Designing a minibinder against a DUF3427 domain-containing protein

Target: DUF3427 domain-containing protein, from Bacteria: MSSDKTNCPIFVNYHKSDDISGTTKYKDGFINKFEFQWMSKSKRTLKSPDVITIRENKIRLPLFIKKSNDEGTDFYYMGDVQPIDSSFKNDKLKDDKGKDVNVVTLVFKMNVPVEDNLYNYLTEANI

Starting design, a 63-residue minibinder: QSFLEEFLEDFDIVELTIRIPPKRDGKPRLIHLKGDNYEEFKKKLQEFLNKYKNLEDLKEEIR

Co-folded model of the target and the binder:
């Protein structure tokens, strides 16, 4: 049942065209070329099984990033990442109706730093 | 239920174009993965990930 757990690919849409409740701010994003802040799916805490699996850091975490939905379905392969244990925290996100939803935020360390041109391209805001 | 299936099912992905930046100036290399269904796509993605465990090794091998 879990015999195929050798990796857990992570797919991110960097510039989500998501108009959730105006005040909601998605927390995914590069801190710098070495570190990527990531937010879990909704209804997660530090005790959630999938969060624990990531934090244990016993399987590969390949990161794939799409700049935005306007760029089609292409994902850039960013290489493997490592979770920074001290960065895990319980947090809250407002849903479409303004209710708090539990999430987890953490920082991934990039095994391979993002190259300058790609970093600038991915982080450039959609106008 | 595997971790892989949970993440892939959330995005409903059966096709992926992987862009690998070149080690030197030039165009990125493209690797297209497509399955006729989710299970075939997942198998191809796993084969890619198993073959290429390090981005820098991938850039050097493709060169």
């Amino acid at each position: 049942m879990s015999s195929d757990k050798t990796n857990c690919p992570i797919f991110v849409n960097y510039h989500k065209s998501d108009d959730i409740s105006g005040t909601t701010k998605y927390k995914d994003g590069f801190i710098n070329k070495f570190e990527f802040q990531w937010m879990s799916k909704s209804k997660r805490t530090l005790k959630s099984p999938d969060v624990i699996t990531i934090r244990e850091n016993k399987i590969r975490l390949p990161l794939f990033i799409k700049k935005s939905n306007d760029e089609g379905t292409d994902f850039y392969y960013m290489g493997d990442v490592q979770p920074i244990d001290s960065s895990f925290k319980n947090d809250k996100l407002k849903d479409d109706k303004g209710k708090d939803v539990n999430v987890v935020t953490l920082v991934f360390k990039m095994n391979v730093p993002v190259e300058d041109n790609l970093y600038n391209y991915l982080t450039e805001a959609n106008i | 239920q595997s971790f892989l299936e949970e993440f892939l099912e959330d995005f409903d992905i059966v096709e992926l174009t992987i862009r690998i930046p070149p080690k030197r100036d030039g165009k990125p290399r493209l690797i297209h993965l497509k399955g006729d269904n989710y299970e075939e796509f997942k198998k191809k993605l796993q084969e890619f990930l198993n073959k290429y465990k390090n981005l820098e090794d991938l850039k050097e091998e493709i060169r």

The complexes and the binding outcomes described here are all computed from models of target and binder together; none is measured.

1. Problem. The starting design is the first working design. Round 1 makes S2D in the N-terminal loop with K42D and L49D in helix 2. How does predicted binding respond?
Solution. The variant is a much poorer predicted binder, so the working design stays. Binder L49 starts against target P9, P62 and F64, and its backbone hydrogen-bonds to target R60. S2 and K42 have no lasting contact. The variant gives no trustworthy complex, so new contacts can't be read. A charge at 49, amid greasy target residues, is a likely contributor, though the three changes aren't separated.

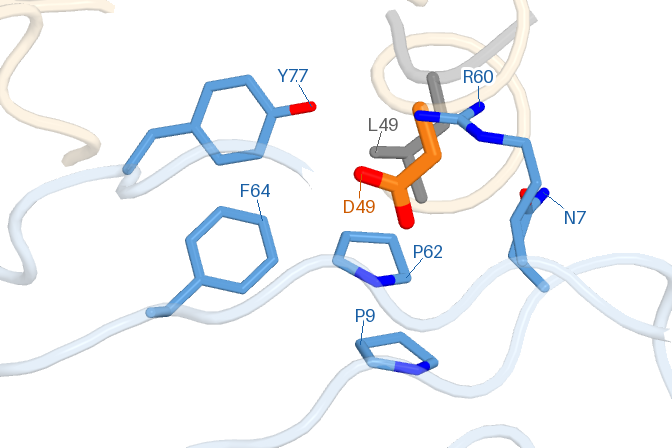
Close-up of L49D, with the old side chain in gray, the new one in orange and target residues including P9, P62 and F64 in blue. Dashes in these pictures mark polar contacts in a single prediction; the text follows the consensus of the predictions, so the two can differ.

2. Problem. Round 2 makes E6Q + F11M, both in helix 1. Does the loss of a charge at position 6 matter?
Solution. Predicted binding is essentially unchanged, and the working design stays. Binder E6 forms salt bridges with target K41 and R44 but also sits near the like-charged D50. Q6 only grazes K41 and D50. Losing attraction and repulsion together may roughly cancel. Binder position 11 has no lasting contact either way.

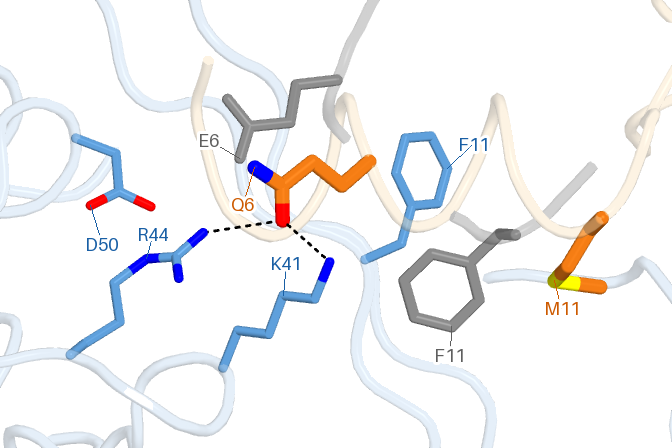
Close-up of E6Q and F11M, with target residues F11, K41, R44 and D50.

3. Problem. Round 3 makes Q1S at the N-terminus and R19K in strand 1. Is one basic residue as good as another at position 19?
Solution. The pair is a better predicted binder and becomes the working design. Binder R19 pairs with target D74; K19 pairs with E71 instead, still lies along D74 and Y76, and keeps its backbone bonds to F75 and Y77. S1 gains a hydrogen bond to target D28. Both versions of residue 19 suit this acidic stretch by charge, but the contacts don't show which change brings the gain.

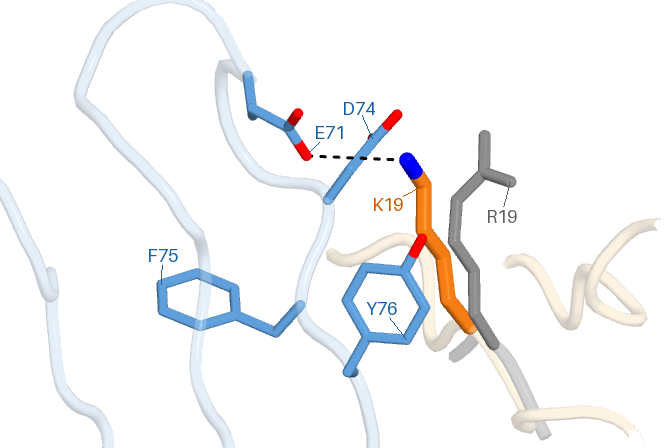
Close-up of R19K, with target residues E71, D74, F75 and Y76.

4. Problem. Round 4 makes S2V + E6R, at the start of the binder and in helix 1. What follows from reversing the charge at position 6?
Solution. Predicted binding is unchanged overall, so the working design is kept. Binder E6 pairs with target K41. R6 finds an acidic partner in D28, rests against Y26, W38 and K41, and hydrogen-bonds to the backbone of M39. V2 merely brushes N7. The binder also shifts, and L49 and Y52 lose their contacts with target Y77, which may offset what R6 gains.

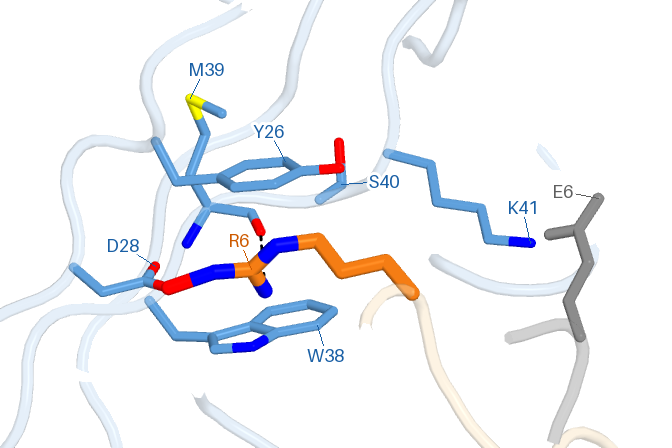
Close-up of E6R, the old binder laid onto the new pose, with target residues including Y26, D28, W38 and K41.

5. Problem. Round 5 makes D25S + Y52R, both in loops. How much does the side chain at position 52 count?
Solution. The variant is predicted to bind about as well as before, and the working design stays. Residue 52 bonds to the target through its own backbone, and that bond moves from target Y77 to R60. Because the side chain isn't making it, a large swap there may cost little. Residue 25 only brushes target N117 before and after, while K53 loses its contact with R60.

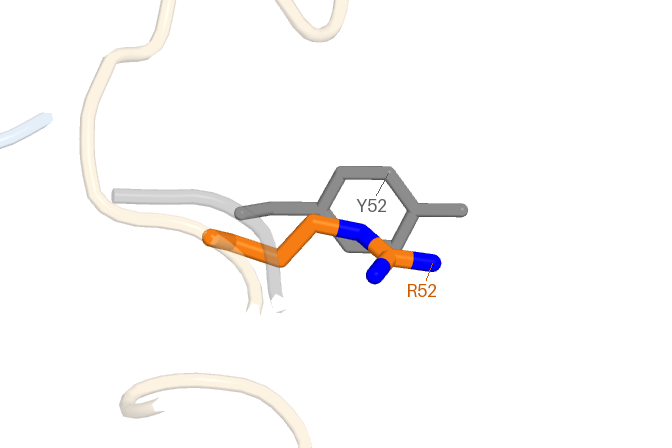
Close-up of Y52R, with no target residue near enough to be drawn.

6. Problem. Round 6 makes L45F + Q46P, neighbors in helix 2. What do a larger ring and a proline do here?
Solution. This is a poorer predicted binder, and the working design is retained. F45 settles firmly against target P9, F11 and F64, which L45 only grazes. But Q46's hydrogen bond to target N7 disappears, and F48 and L49 both come away from Y77. Proline fits poorly inside a helix, a plausible reason for the loss, although the pair isn't tested apart.

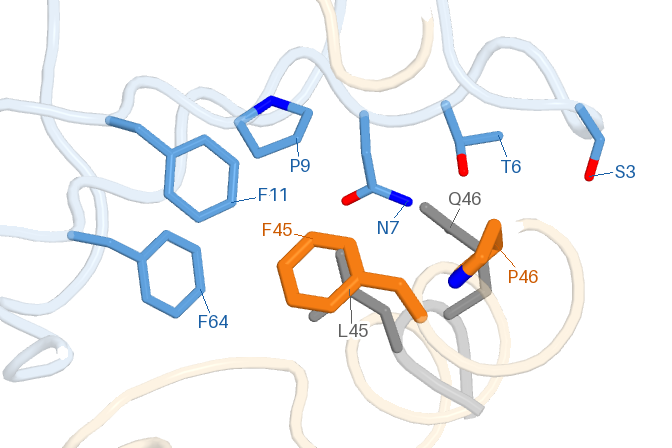
Close-up of L45F and Q46P, with target residues including N7, P9, F11 and F64.

7. Problem. Round 7 makes S1Q, L4R and Y52I, in the N-terminal loop, helix 1 and a later loop. Where does predicted binding go?
Solution. It is unchanged, and the working design stands. Q1 trades S1's hydrogen bond to target D28 for one to S42. R4, like L4, has only light contacts. I52 rests on target Y77 in place of the backbone bond, while F48 and L49 leave Y77. The gains and losses appear to balance.

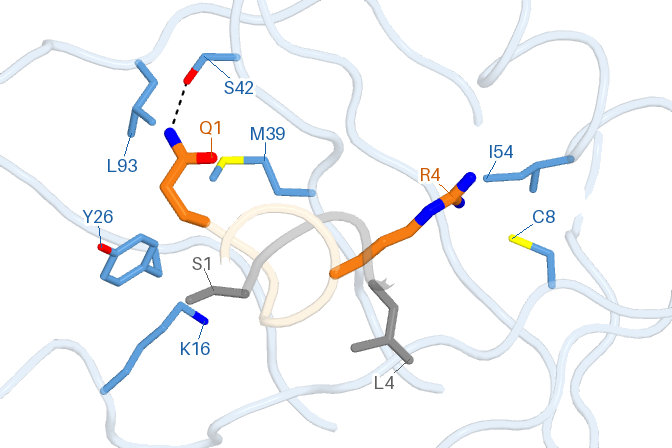
Close-up of S1Q and L4R, the old binder laid onto the new pose, with target residues including C8, S42 and I54.

8. Problem. Round 8 makes L4F + L8F in helix 1, P21L in a loop and K42Y in helix 2. What does this set do?
Solution. It is a better predicted binder and becomes the working design. F4 now sits against target P9 and F11, with a backbone bond to P9, where L4 had only light touches. F8 stays on target F11 as L8 did. L21 leans on E115 rather than L118, and Y42 touches nothing lasting. F4's greasy ring suits its nonpolar neighbors and may help, but four changes share the result.

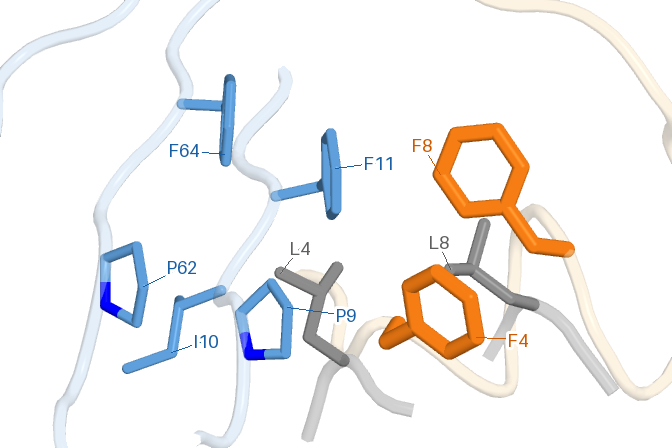
Close-up of L4F and L8F, with target residues including P9, I10 and F11.

9. Problem. Round 9 makes L16W + K19L in strand 1 and Y52E in a loop. Can the strand take these side chains?
Solution. Predicted binding is sharply reduced, and the working design stays. W16 keeps L16's contacts with target F11 and F75. L19 keeps its backbone bonds and Y76, but loses the salt bridge to E71 and the contacts with D74 and F75. Backbone bonds made by S2 and F4 vanish too. Removing a positive charge beside acidic residues may contribute, though no single change is isolated.

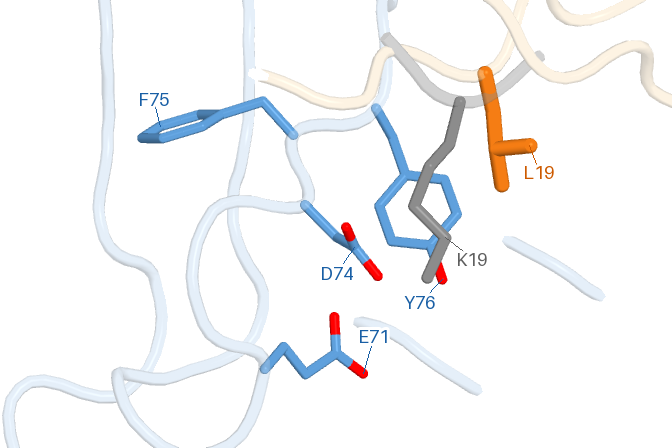
Close-up of K19L, with target residues E71, D74, F75 and Y76.

10. Problem. Round 10 makes L30S in strand 2 and N50D in helix 2. What is the effect of two more polar residues?
Solution. The result is a better predicted binder, now the working design. The contacts don't explain why: residue 30 has none that last, and residue 50 grazes target T6 and R60 both before and after. K19 even loses its salt bridge to E71, so that bond isn't indispensable in the models.

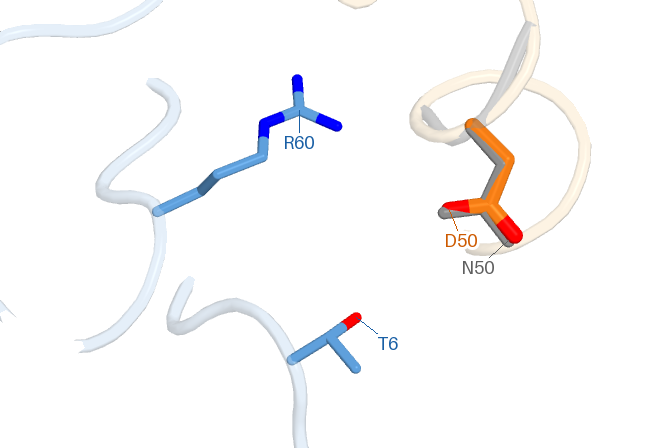
Close-up of N50D, with target residues T6 and R60.

11. Problem. Round 11 makes F7R in helix 1, with L21M and Y52Q in loops. Does the interface hold?
Solution. The variant is a far poorer predicted binder, leaving the working design as it was. M21 stays on target L118, and Q52 rests on Y77 in place of a backbone bond. R7 comes near target K41, a like charge that may push back. The binder shifts, and L55 loses target Y77 and M78. The three changes can't be told apart.

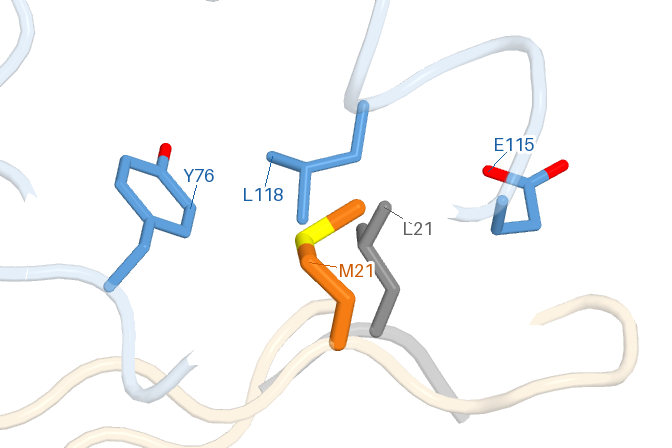
Close-up of L21M, with target residues Y76, E115 and L118.

12. Problem. Round 12 makes S2L at the N-terminus and K59R in helix 3. Do these alter predicted binding?
Solution. They leave it unchanged, and the working design stays. S2 brushes target I10, while L2 brushes F11. K59 has a salt bridge with target E115; R59 still lies against E115. Keeping a positive charge beside that acid probably explains why little changes there.

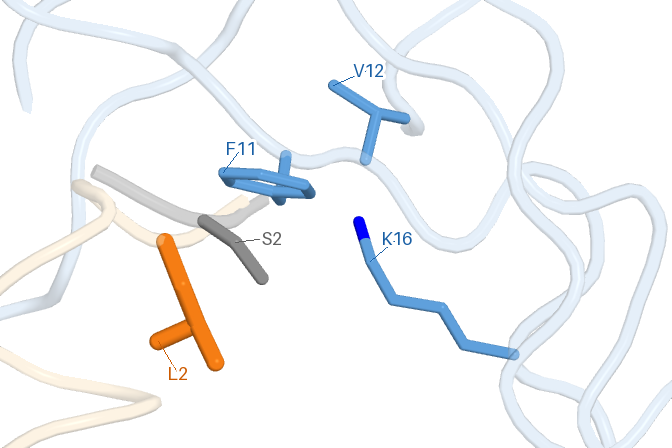
Close-up of S2L, with target residues F11, V12 and K16.

13. Problem. Round 13 makes F4Y, E6L and E9L in helix 1 and L21S in a loop. What happens to the design?
Solution. It becomes a poorer predicted binder, so the working design is kept. Y4 loses F4's contact with target P9, L6 loses E6's contact with K41, and position 9 has none to lose. S21 gives up L118 and only brushes Y76, though P22 moves onto L118 and Y121. A small polar S21 is a weaker match for greasy L118, one possible factor among four changes.

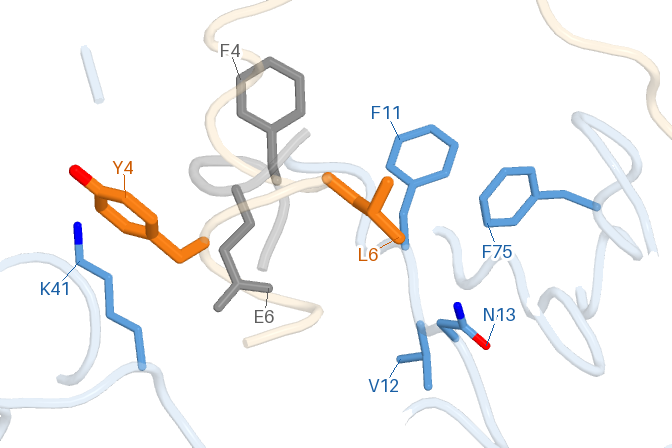
Close-up of F4Y and E6L, the old binder laid onto the new pose, with target residues including F11, K41 and F75.

14. Problem. Round 14 makes P28Y in a loop and D50E in helix 2. Does added size at both places pay?
Solution. Predicted binding is reduced, and the working design stays. Y28 keeps target Y76 and adds L118, while E50 brushes R60 but no longer T6. Elsewhere, K19 loses F75, and L55 loses M78 and G79. Those losses may outweigh Y28's gain, but the contacts don't say which change causes them.

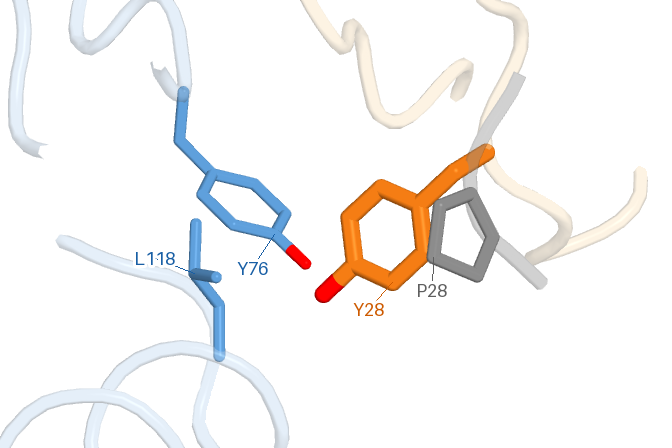
Close-up of P28Y, with target residues Y76 and L118.

15. Problem. Round 15 makes E5R in helix 1 and F48I + L49Y in helix 2. Can the helix 2 contacts be rebuilt this way?
Solution. This is a much poorer predicted binder, and the working design remains. Before the changes, F48 lies on target Y77, and L49 meets P62, F64 and Y77 while its backbone bonds to R60. Afterward the model offers no reliable complex. Losing F48's aromatic ring beside Y77 may hurt, but L49Y and E5R are equally open to blame.

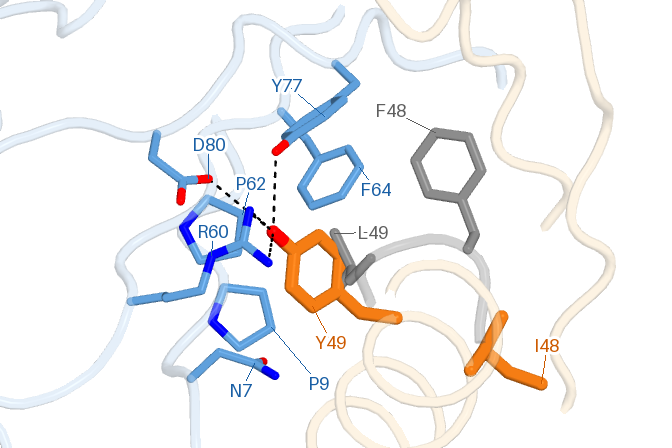
Close-up of F48I and L49Y, with target residues including P62, F64 and Y77.

16. Problem. Round 16 makes I13L in a loop and L55F + K59R in helix 3. How does this version compare?
Solution. It is a better predicted binder and becomes the working design. F55 holds the same target residues as L55: Y77, M78, G79 and V112. R59 both lies against E115 and pairs with it, and L21 now reaches E115 too. Residue 13 has no lasting contact. An aromatic ring suits this largely nonpolar patch. K59R changed little alongside S2L in round 12, which hints that it isn't the main source, without settling the matter.

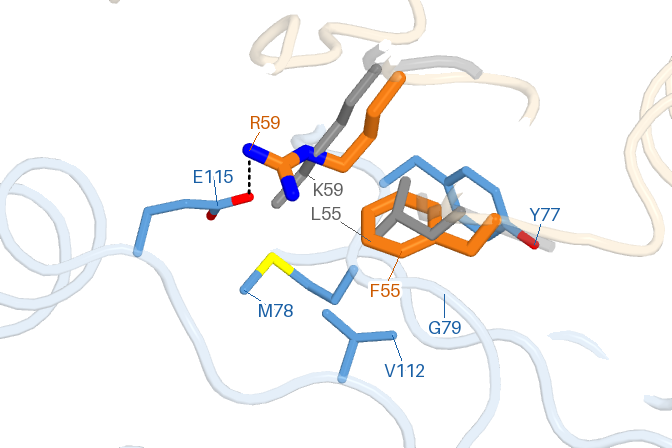
Close-up of L55F and K59R, with target residues Y77, M78, G79, V112 and E115.

17. Problem. Round 17 makes I20V in strand 1 and E56D in helix 3. What does trimming both side chains do?
Solution. Predicted binding is unchanged, so the working design stays. V20 brushes target Y77 just as I20 does. E56 rests on V112, and the shorter D56 only grazes it. That contact seems to carry little weight.

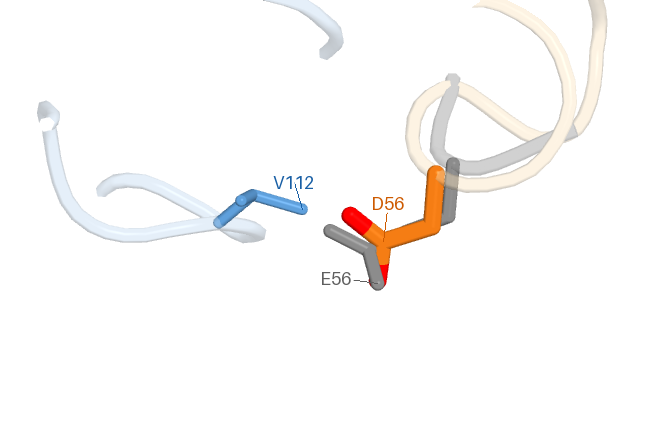
Close-up of E56D, with target residue V112.

18. Problem. Round 18 makes S1N at the N-terminus, L16F in strand 1 and F55M + E56P in helix 3. Where does that leave the design?
Solution. It is a far poorer predicted binder, and the working design is untouched. F16 keeps target F11 and F75 and adds T73, and K19 regains a salt bridge to D74. But M55 loses all of F55's lasting contacts, and P56 loses V112. Losing the ring at 55 probably matters, as may a proline in the helix; the set doesn't separate them.

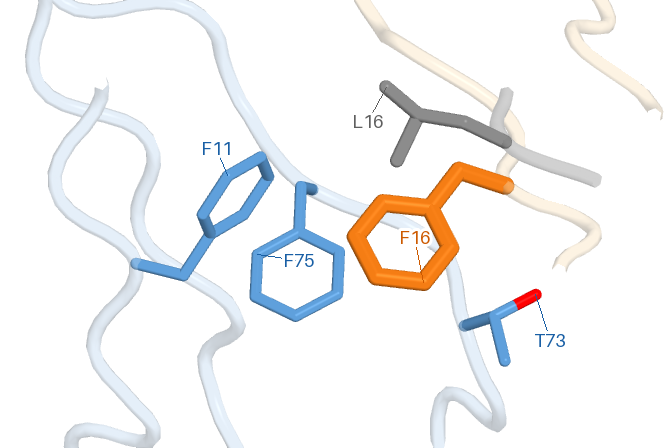
Close-up of L16F, with target residues F11, T73 and F75.

19. Problem. Round 19 makes F4W in helix 1, L16R in strand 1, L45K in helix 2 and F55Y in helix 3. Does the interface survive?
Solution. Predicted binding is much reduced, and the working design stays. The old contacts are F4 on target C8, L16 on F11 and F75, L45 lightly on P9, F11 and F64, and F55 on Y77, M78, G79 and V112. No dependable complex replaces them. A charged R16 facing two aromatic rings is a likely problem, but four changes share the blame.

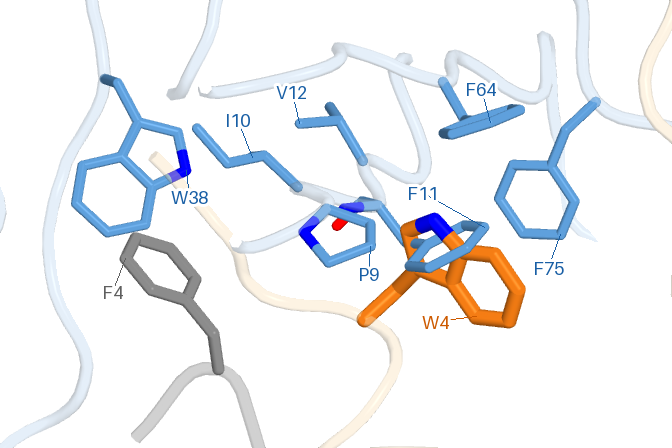
Close-up of F4W, laid onto the earlier design's pose, with target residues including P9, F11 and W38.

The best design overall is the one from round 16, a far better predicted binder than the start: SSFFEEFFEDFDLVELTIKILPKRDGKPRSIHLKGDNYEEFYKKLQEFLDKYKNFEDLREEIR

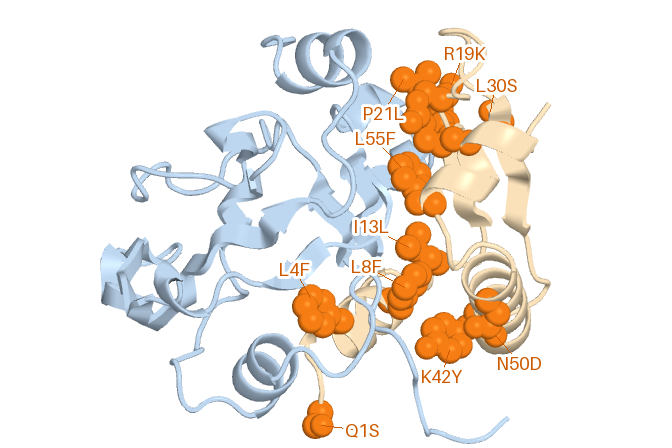
The whole final complex, with the target in pale blue, the binder in pale orange and the side chains that differ from the start as orange spheres.

What this target wants from a binder

The predictions favor a greasy core flanked by charges. In helix 1, F4 and F8 meet target C8 and F11, while F3 reaches W38 and I54. In strand 1, L16 covers F11 and F75. In helix 2, F48 and L49 lie on Y77, with L49 also on P62 and F64. In helix 3, F55 spans Y77 to V112. These places call for nonpolar side chains, aromatic at 4 and 55. Every set that changes 16, 48 or 49 fares much worse, but always with other changes present.

At the edges, charge is the guide. A basic residue suits position 19, near E71 and D74, and position 59, beside E115. Position 6 is more forgiving: E, Q and R give similar predictions, while L appears only in a poorer set. Position 52 tolerates R and I, and falls with E or Q only in company. D at 50 belongs to a better pair, for reasons the contacts leave open.

What to avoid, as far as these models show, is charge within the greasy core, proline within the helices, and loss of the ring at 55. Because nearly every lesson comes from combined changes, each is best treated as a lead to test one change at a time.